Refining a minibinder against a LuxR family protein

The target is a LuxR family regulatory protein from Fodinibius.

Target sequence: MDREQKSSNQPSEKYTQALLKLSSREGEVLKLIIEDKTTSEIANDLHLSVRTIENHRYRICKKLNLRGRGALKRWIENVKSSTS

Starting minibinder: MTKEELRKYQLEEAKEGIALLRSIGLDDDADEIEREVKENEDDLEKLLDLMMRIFMKVVDVMDVLSEESMKKLDKLADSVQYADRQFQELKAQQ

Predicted structure:
Amino acid sequence: MDREQKSSNQPSEKYTQALLKLSSREGEVLKLIIEDKTTSEIANDLHLSVRTIENHRYRICKKLNLRGRGALKRWIENVKSSTS
Amino acid sequence: MTKEELRKYQLEEAKEGIALLRSIGLDDDADEIEREVKENEDDLEKLLDLMMRIFMKVVDVMDVLSEESMKKLDKLADSVQYADRQFQELKAQQ
Repeated sequence: MDREQKSSNQPSEKYTQALLKLSSREGEVLKLIIEDKTTSEIANDLHLSVRTIENHRYRICKKLNLRGRGALKRWIENVKSSTS
Repeated sequence: MTKEELRKYQLEEAKEGIALLRSIGLDDDADEIEREVKENEDDLEKLLDLMMRIFMKVVDVMDVLSEESMKKLDKLADSVQYADRQFQELKAQQ
């Protein structure tokens, strides 16, 4: 569930709540996506196949109930604006 | 898992993935991928790439899938991951 923040400078509750729903590996992948790493870069950093990273991205989206093209990207932008 | 066992697994899972594409209206994609599967039945890496292509095509329309189709997508995600692992293990034995 997405909760609106009254202040854009506060730490994102959405990110904290997301980590509670994700596996440890999924959390690592999400962190790297937020750091603007590409799928190929994440695969290289974690020593996993690109296919595995795409699978983790799918599972992140499913667990966060993020459906549709660009939903994860918009979620991430919201998280980043809340923590900057 | 042997090469032949993995090949059979990939062919069966690709058939189910192609059926999923058709069930959600992606008939042109299903026809193209089915053609490529038939042309590459002996190429484990290409079959894995085709399974991955099916997966990504369905993910691309994830927001409009029924719950039944979402369950099939979950199964496909698991199948791709399993086939990828088995393929990598076979490669390591060469």

Every structure and binding change described here is a computational prediction, not a measurement.

How does Asp63Glu affect binding? Negligibly, the prediction says. The binder's Asp63 sits in a loop, resting against the target's Arg67 and Gly68. Glutamate carries the same charge on a longer side chain and keeps both contacts. The starting design remains the baseline, the best design so far, on which each swap is made.

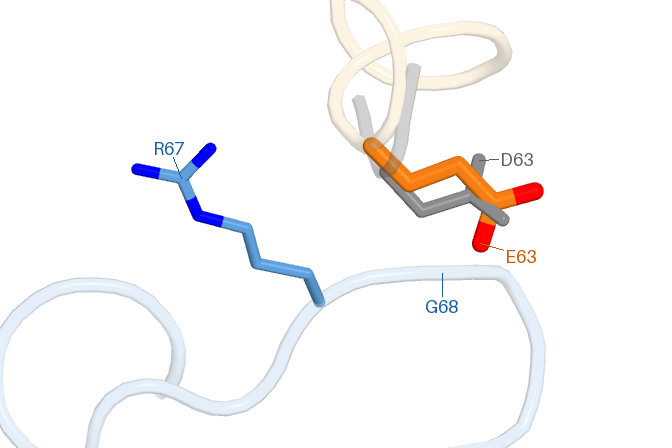
Asp63Glu, with the old side chain in gray, the new one in orange, and the target's Arg67 and Gly68 in blue. Dashes in these pictures mark polar contacts in a single prediction; only those that persist from model to model count as bonds in the text.

Does Asp63Leu strengthen the binder's hold? No, predicted binding gets weaker. Leucine only grazes the target's Arg67 and Gly68, and a new hydrogen bond from binder Asp84 to target Thr52 does not compensate. Since glutamate is tolerated, this spot beside an arginine probably prefers a negative charge. Asp63 stays.

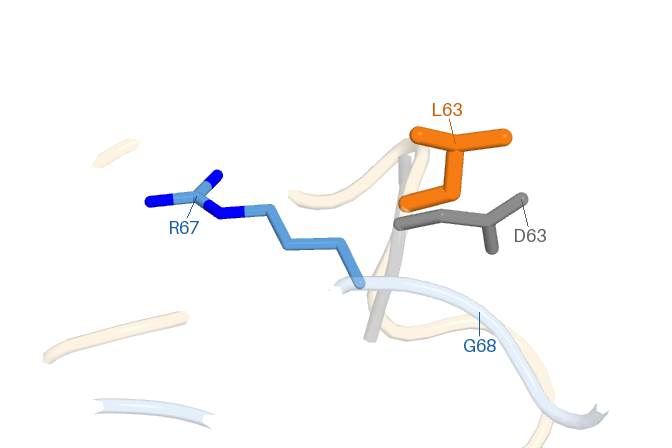
Asp63Leu beside the target's Arg67 and Gly68.

Is Met52Asn a gain-of-affinity swap? Yes, computed affinity improves. On the binder's third helix, Met52 lies against the target's Arg51 and Glu54. Asparagine keeps the Arg51 contact and hydrogen-bonds to Glu54, while binder Gln81 settles against target Asn55. A small polar amide may suit these charged neighbors better than an oily methionine. Asn52 joins the baseline.

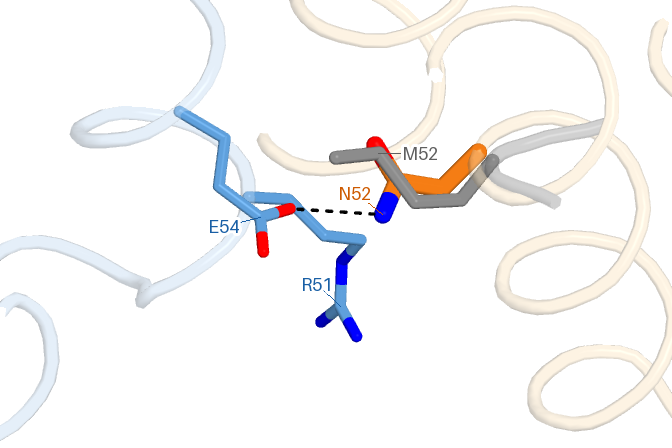
Met52Asn with the target's Arg51 and Glu54.

Is Phe55Tyr predicted to improve on the baseline? No, it is a large step backward. Phe55, on the binder's third helix, presses against the target's Asn55 and Tyr58. With tyrosine, the binder cannot be placed reliably, so there are no new contacts to interpret. The added hydroxyl may lack room or a hydrogen-bonding partner. Phe55 stays.

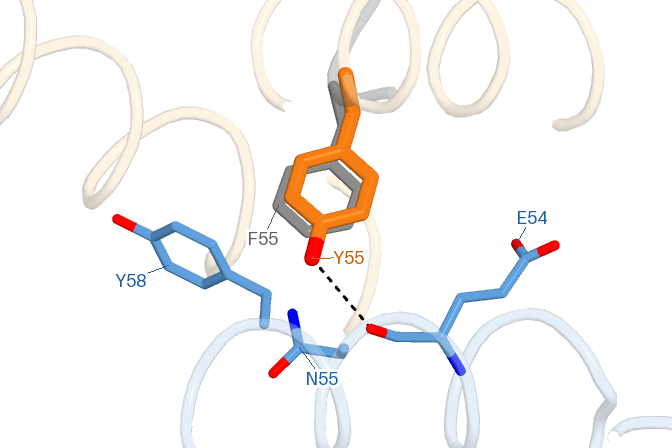
Phe55Tyr with the target's Glu54, Asn55 and Tyr58.

If we swap in Asp84Asn, does the binder hold on any differently? Yes, its modelled grip loosens. Asp84, on the binder's fourth helix, hydrogen-bonds to target Ser49 and forms a salt bridge with target Arg51. Neutral asparagine hydrogen-bonds to both and to target Thr52, but gives up the salt bridge. Binder Gln81 also loses its hydrogen bond to target Arg59. The charge seems worth more than the added bonds, and the swap is dropped.

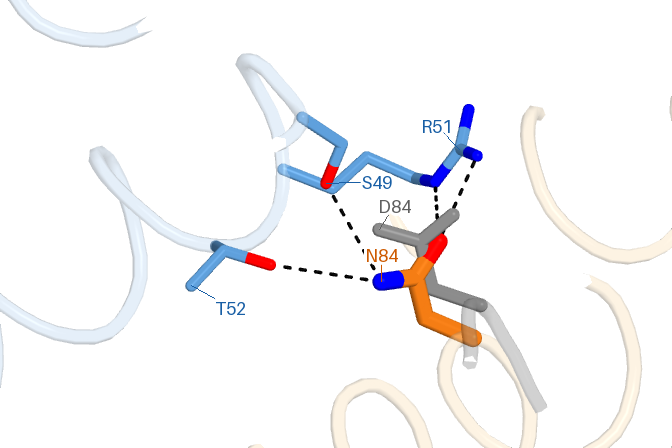
Asp84Asn with the target's Ser49, Arg51 and Thr52.

Does the Met56Asn variant bind more or less tightly than the baseline? About equally, by prediction. Met56, on the binder's third helix, leans on target Glu54, whereas asparagine hydrogen-bonds to the target's Glu54 and Arg69. Binder Asp60 gains a salt bridge to that arginine, but binder Gln81 slips off target Asn55. The gains and losses may cancel, and Met56 stays.

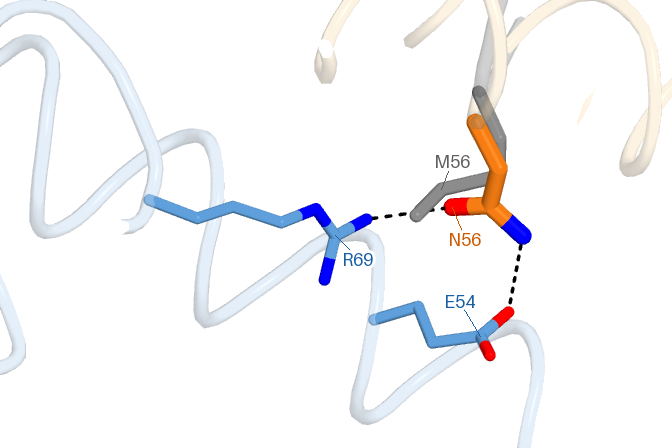
Met56Asn with the target's Glu54 and Arg69.

What is the impact of Asp74Leu on binding? Strongly negative, according to the prediction. From the binder's fourth helix, Asp74 hydrogen-bonds to target Tyr58 and pairs with the positive charge of target Lys62. Leucine can do neither, which may be why no trustworthy bound arrangement emerges. The baseline keeps Asp74.

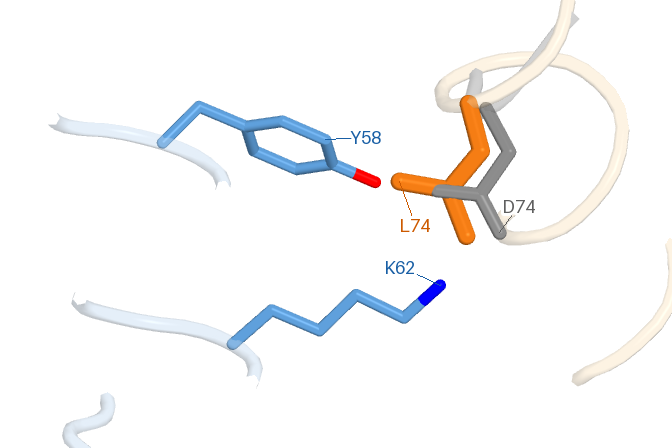
Asp74Leu laid onto the earlier design's pose, with the target's Tyr58 and Lys62.

Does Tyr9Phe tighten the binder's grip? No, predicted binding stays roughly where it was. This round removes a hydroxyl from the binder's first helix, where neither ring makes lasting contact with the target. Tyr9 stays.

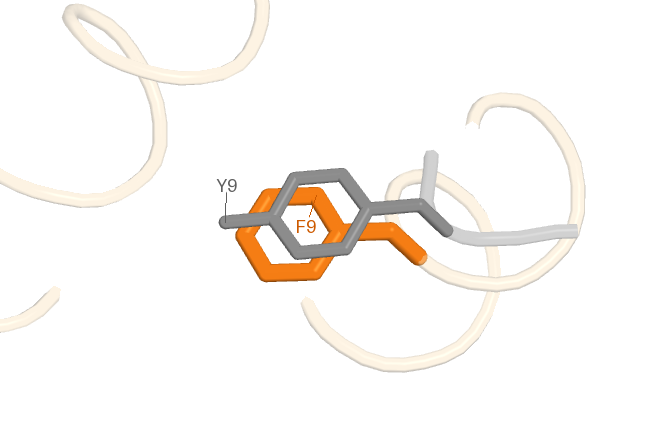
Tyr9Phe, with no target residue close enough to be drawn.

Does Gln81His bring a gain in affinity? No, computed affinity is about the same. Gln81, on the binder's fourth helix, rests on target Asn55 and hydrogen-bonds to target Arg59. Histidine merely brushes the target's Thr52 and Asn55. The contacts do not explain why this costs so little, though the Arg59 bond appears dispensable. The baseline is unchanged.

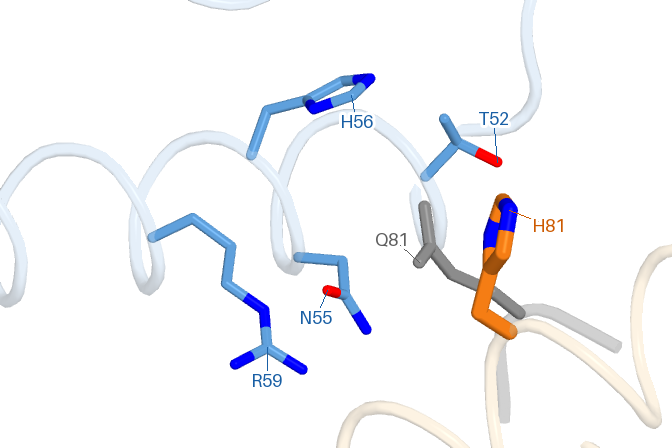
Gln81His with the target's Thr52, Asn55, His56 and Arg59.

Is Asp74Glu expected to beat the baseline? No, the two are roughly equal. The longer acid keeps the salt bridge to target Lys62 but loses the hydrogen bond to target Tyr58. Taken with the leucine round, this suggests that charge matters more here than that bond. Asp74 remains.

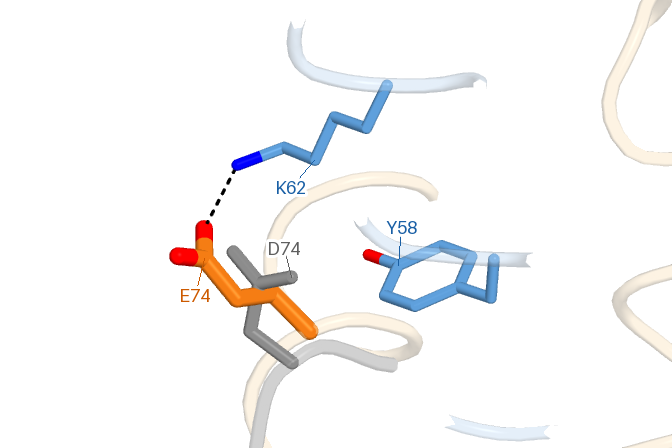
Asp74Glu with the target's Tyr58 and Lys62.

With Phe55Glu swapped in, does the binder's hold change? Yes, it is predicted to be far weaker. A flexible acid replaces the ring that lies against the target's Asn55 and Tyr58, and the modelled complex becomes too uncertain to read. Both replacements at this position add polarity, so a purely nonpolar ring is probably what fits. Phe55 is retained.

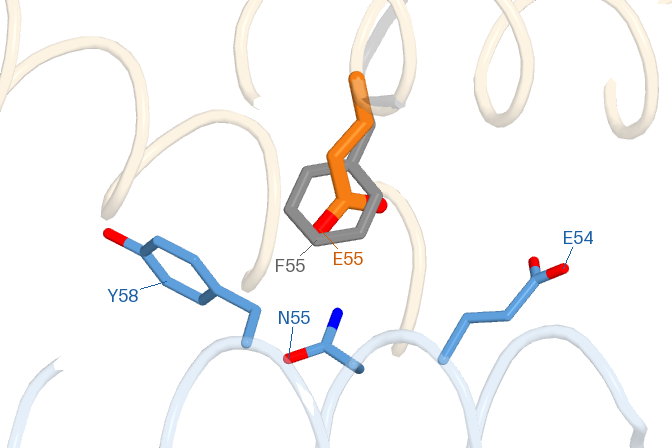
Phe55Glu laid onto the earlier design's pose, with the target's Glu54, Asn55 and Tyr58.

Does Leu73Met make binding tighter or looser? Looser, in the prediction. Leu73, on the binder's fourth helix, sits against target Tyr58, and so does methionine, leaving the loss unexplained by contacts. Perhaps branched leucine fits the ring better than a more flexible chain does. Leu73 stays.

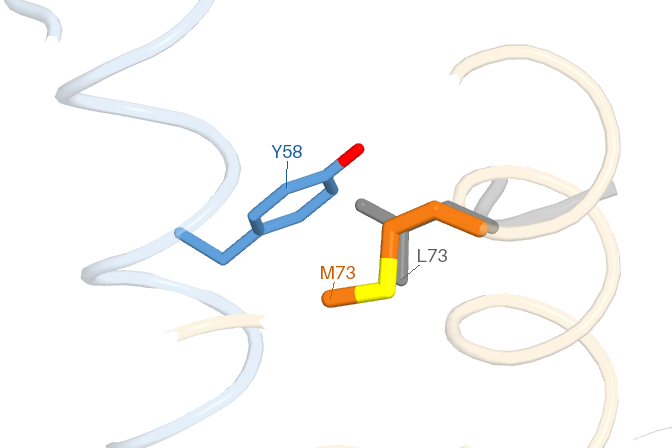
Leu73Met beside the target's Tyr58.

What effect does Gln81Tyr have on binding? A positive one, as computed. Tyrosine gives up glutamine's hydrogen bond to target Arg59, keeps the contact with target Asn55 and adds one with target Thr52. Its broad ring plausibly covers a surface that the smaller histidine only skims. Tyr81 joins Asn52 in the baseline.

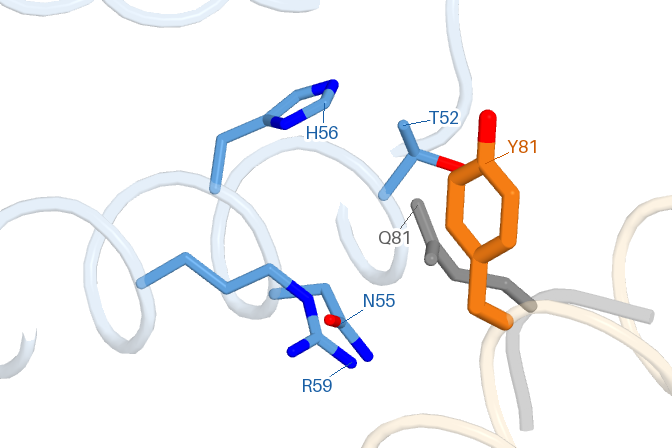
Gln81Tyr with the target's Thr52, Asn55, His56 and Arg59.

Does Leu65Glu strengthen binding? No, the modelled interaction weakens. At this binder loop position, both side chains hardly reach target Arg67, so the new acid gains no salt bridge. Binder Val64 now meets that arginine and makes a backbone hydrogen bond with it, but binder Met62 leaves target Tyr58, and binder Asp63 leaves the target's Arg67 and Gly68. The rearrangement seems to cost more than it returns, and Leu65 stays.

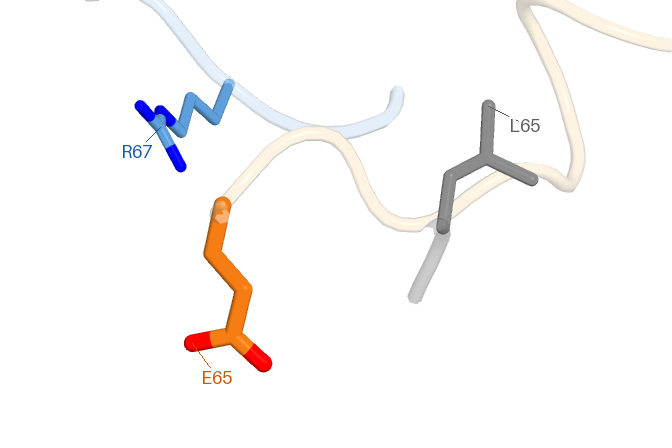
Leu65Glu near the target's Arg67, with the old binder laid onto the new pose.

Is Tyr81Asn an affinity-raising swap? No, it reduces predicted affinity. The short amide still touches target Asn55 but loses tyrosine's contact with target Thr52, supporting the idea that reach and surface area matter here. The baseline keeps Tyr81.

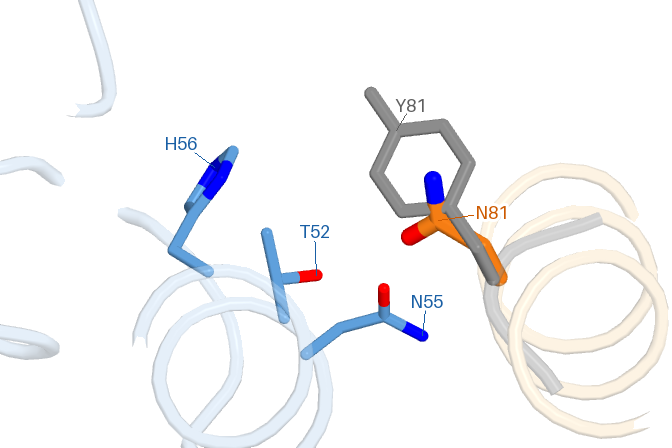
Tyr81Asn with the target's Thr52, Asn55 and His56.

Is Val80Ser a predicted improvement on the baseline? No, it is a step backward. Val80, on the binder's fourth helix, makes only glancing contact with target Asn55, and serine makes none that persists. So small a contact hardly explains the result, although valine may also support the binder's own packing. Val80 stays.

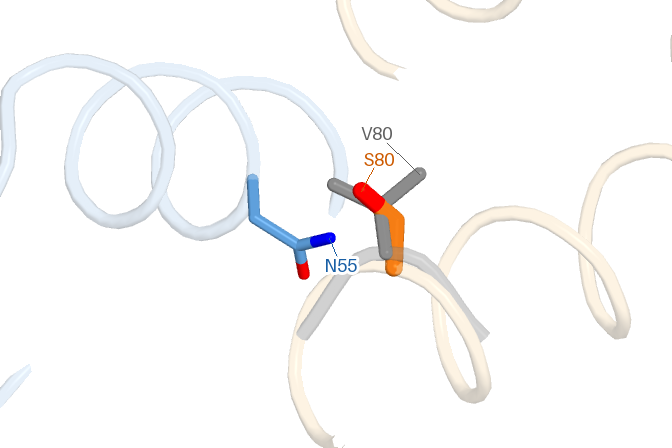
Val80Ser near the target's Asn55.

If we swap in Asp84Glu, does the binder grip the target differently? Yes, it is predicted to hold on better. Glutamate keeps the hydrogen bond to target Ser49 and the salt bridge to target Arg51, while shedding aspartate's close packing against that arginine and its hydrogen bond to target Thr52. The contacts alone do not explain the gain, but the longer chain may place its charge more comfortably. Glu84 is carried forward.

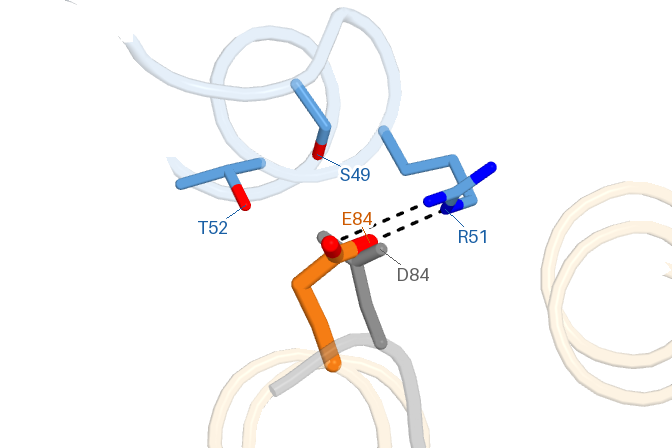
Asp84Glu with the target's Ser49, Arg51 and Thr52.

The best design overall is Met52Asn/Gln81Tyr/Asp84Glu. It is predicted to bind far better than the start, and its interface is modelled with confidence.

Final sequence: MTKEELRKYQLEEAKEGIALLRSIGLDDDADEIEREVKENEDDLEKLLDLMNRIFMKVVDVMDVLSEESMKKLDKLADSVYYAERQFQELKAQQ

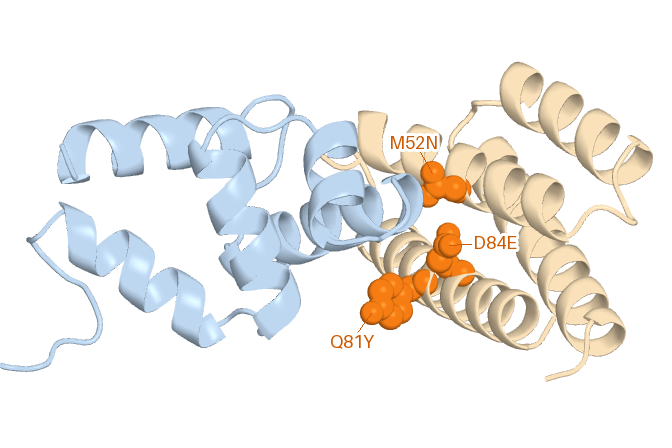
The final complex, with the target in pale blue, the binder in pale orange, and the Met52Asn/Gln81Tyr/Asp84Glu side chains as orange spheres.

For this target, the predictions favor a nonpolar cradle around its Tyr58, built from the binder's Phe55, Val59, Met62, Leu73 and Ala77. Around that cradle, they favor binder acids facing the target's positive charges: Asp49 and Glu84 toward Arg51, Asp60 toward Arg69, Asp74 toward Lys62, and Asp78 toward Arg59. Either acid serves at binder positions 63 and 74, while glutamate does better at 84. Binder position 52 benefits from a small amide that hydrogen-bonds to target Glu54, and position 81 from a large aromatic ring, which lies against the target's Asn55 and His56 in the final complex.

The predictions argue against adding polarity at binder Phe55, removing the charge at positions 63, 74 or 84, or shrinking Tyr81 to asparagine. They also favor leucine over methionine at binder position 73, and keeping the binder's Leu65 and Val80 nonpolar, however lightly those two touch the target.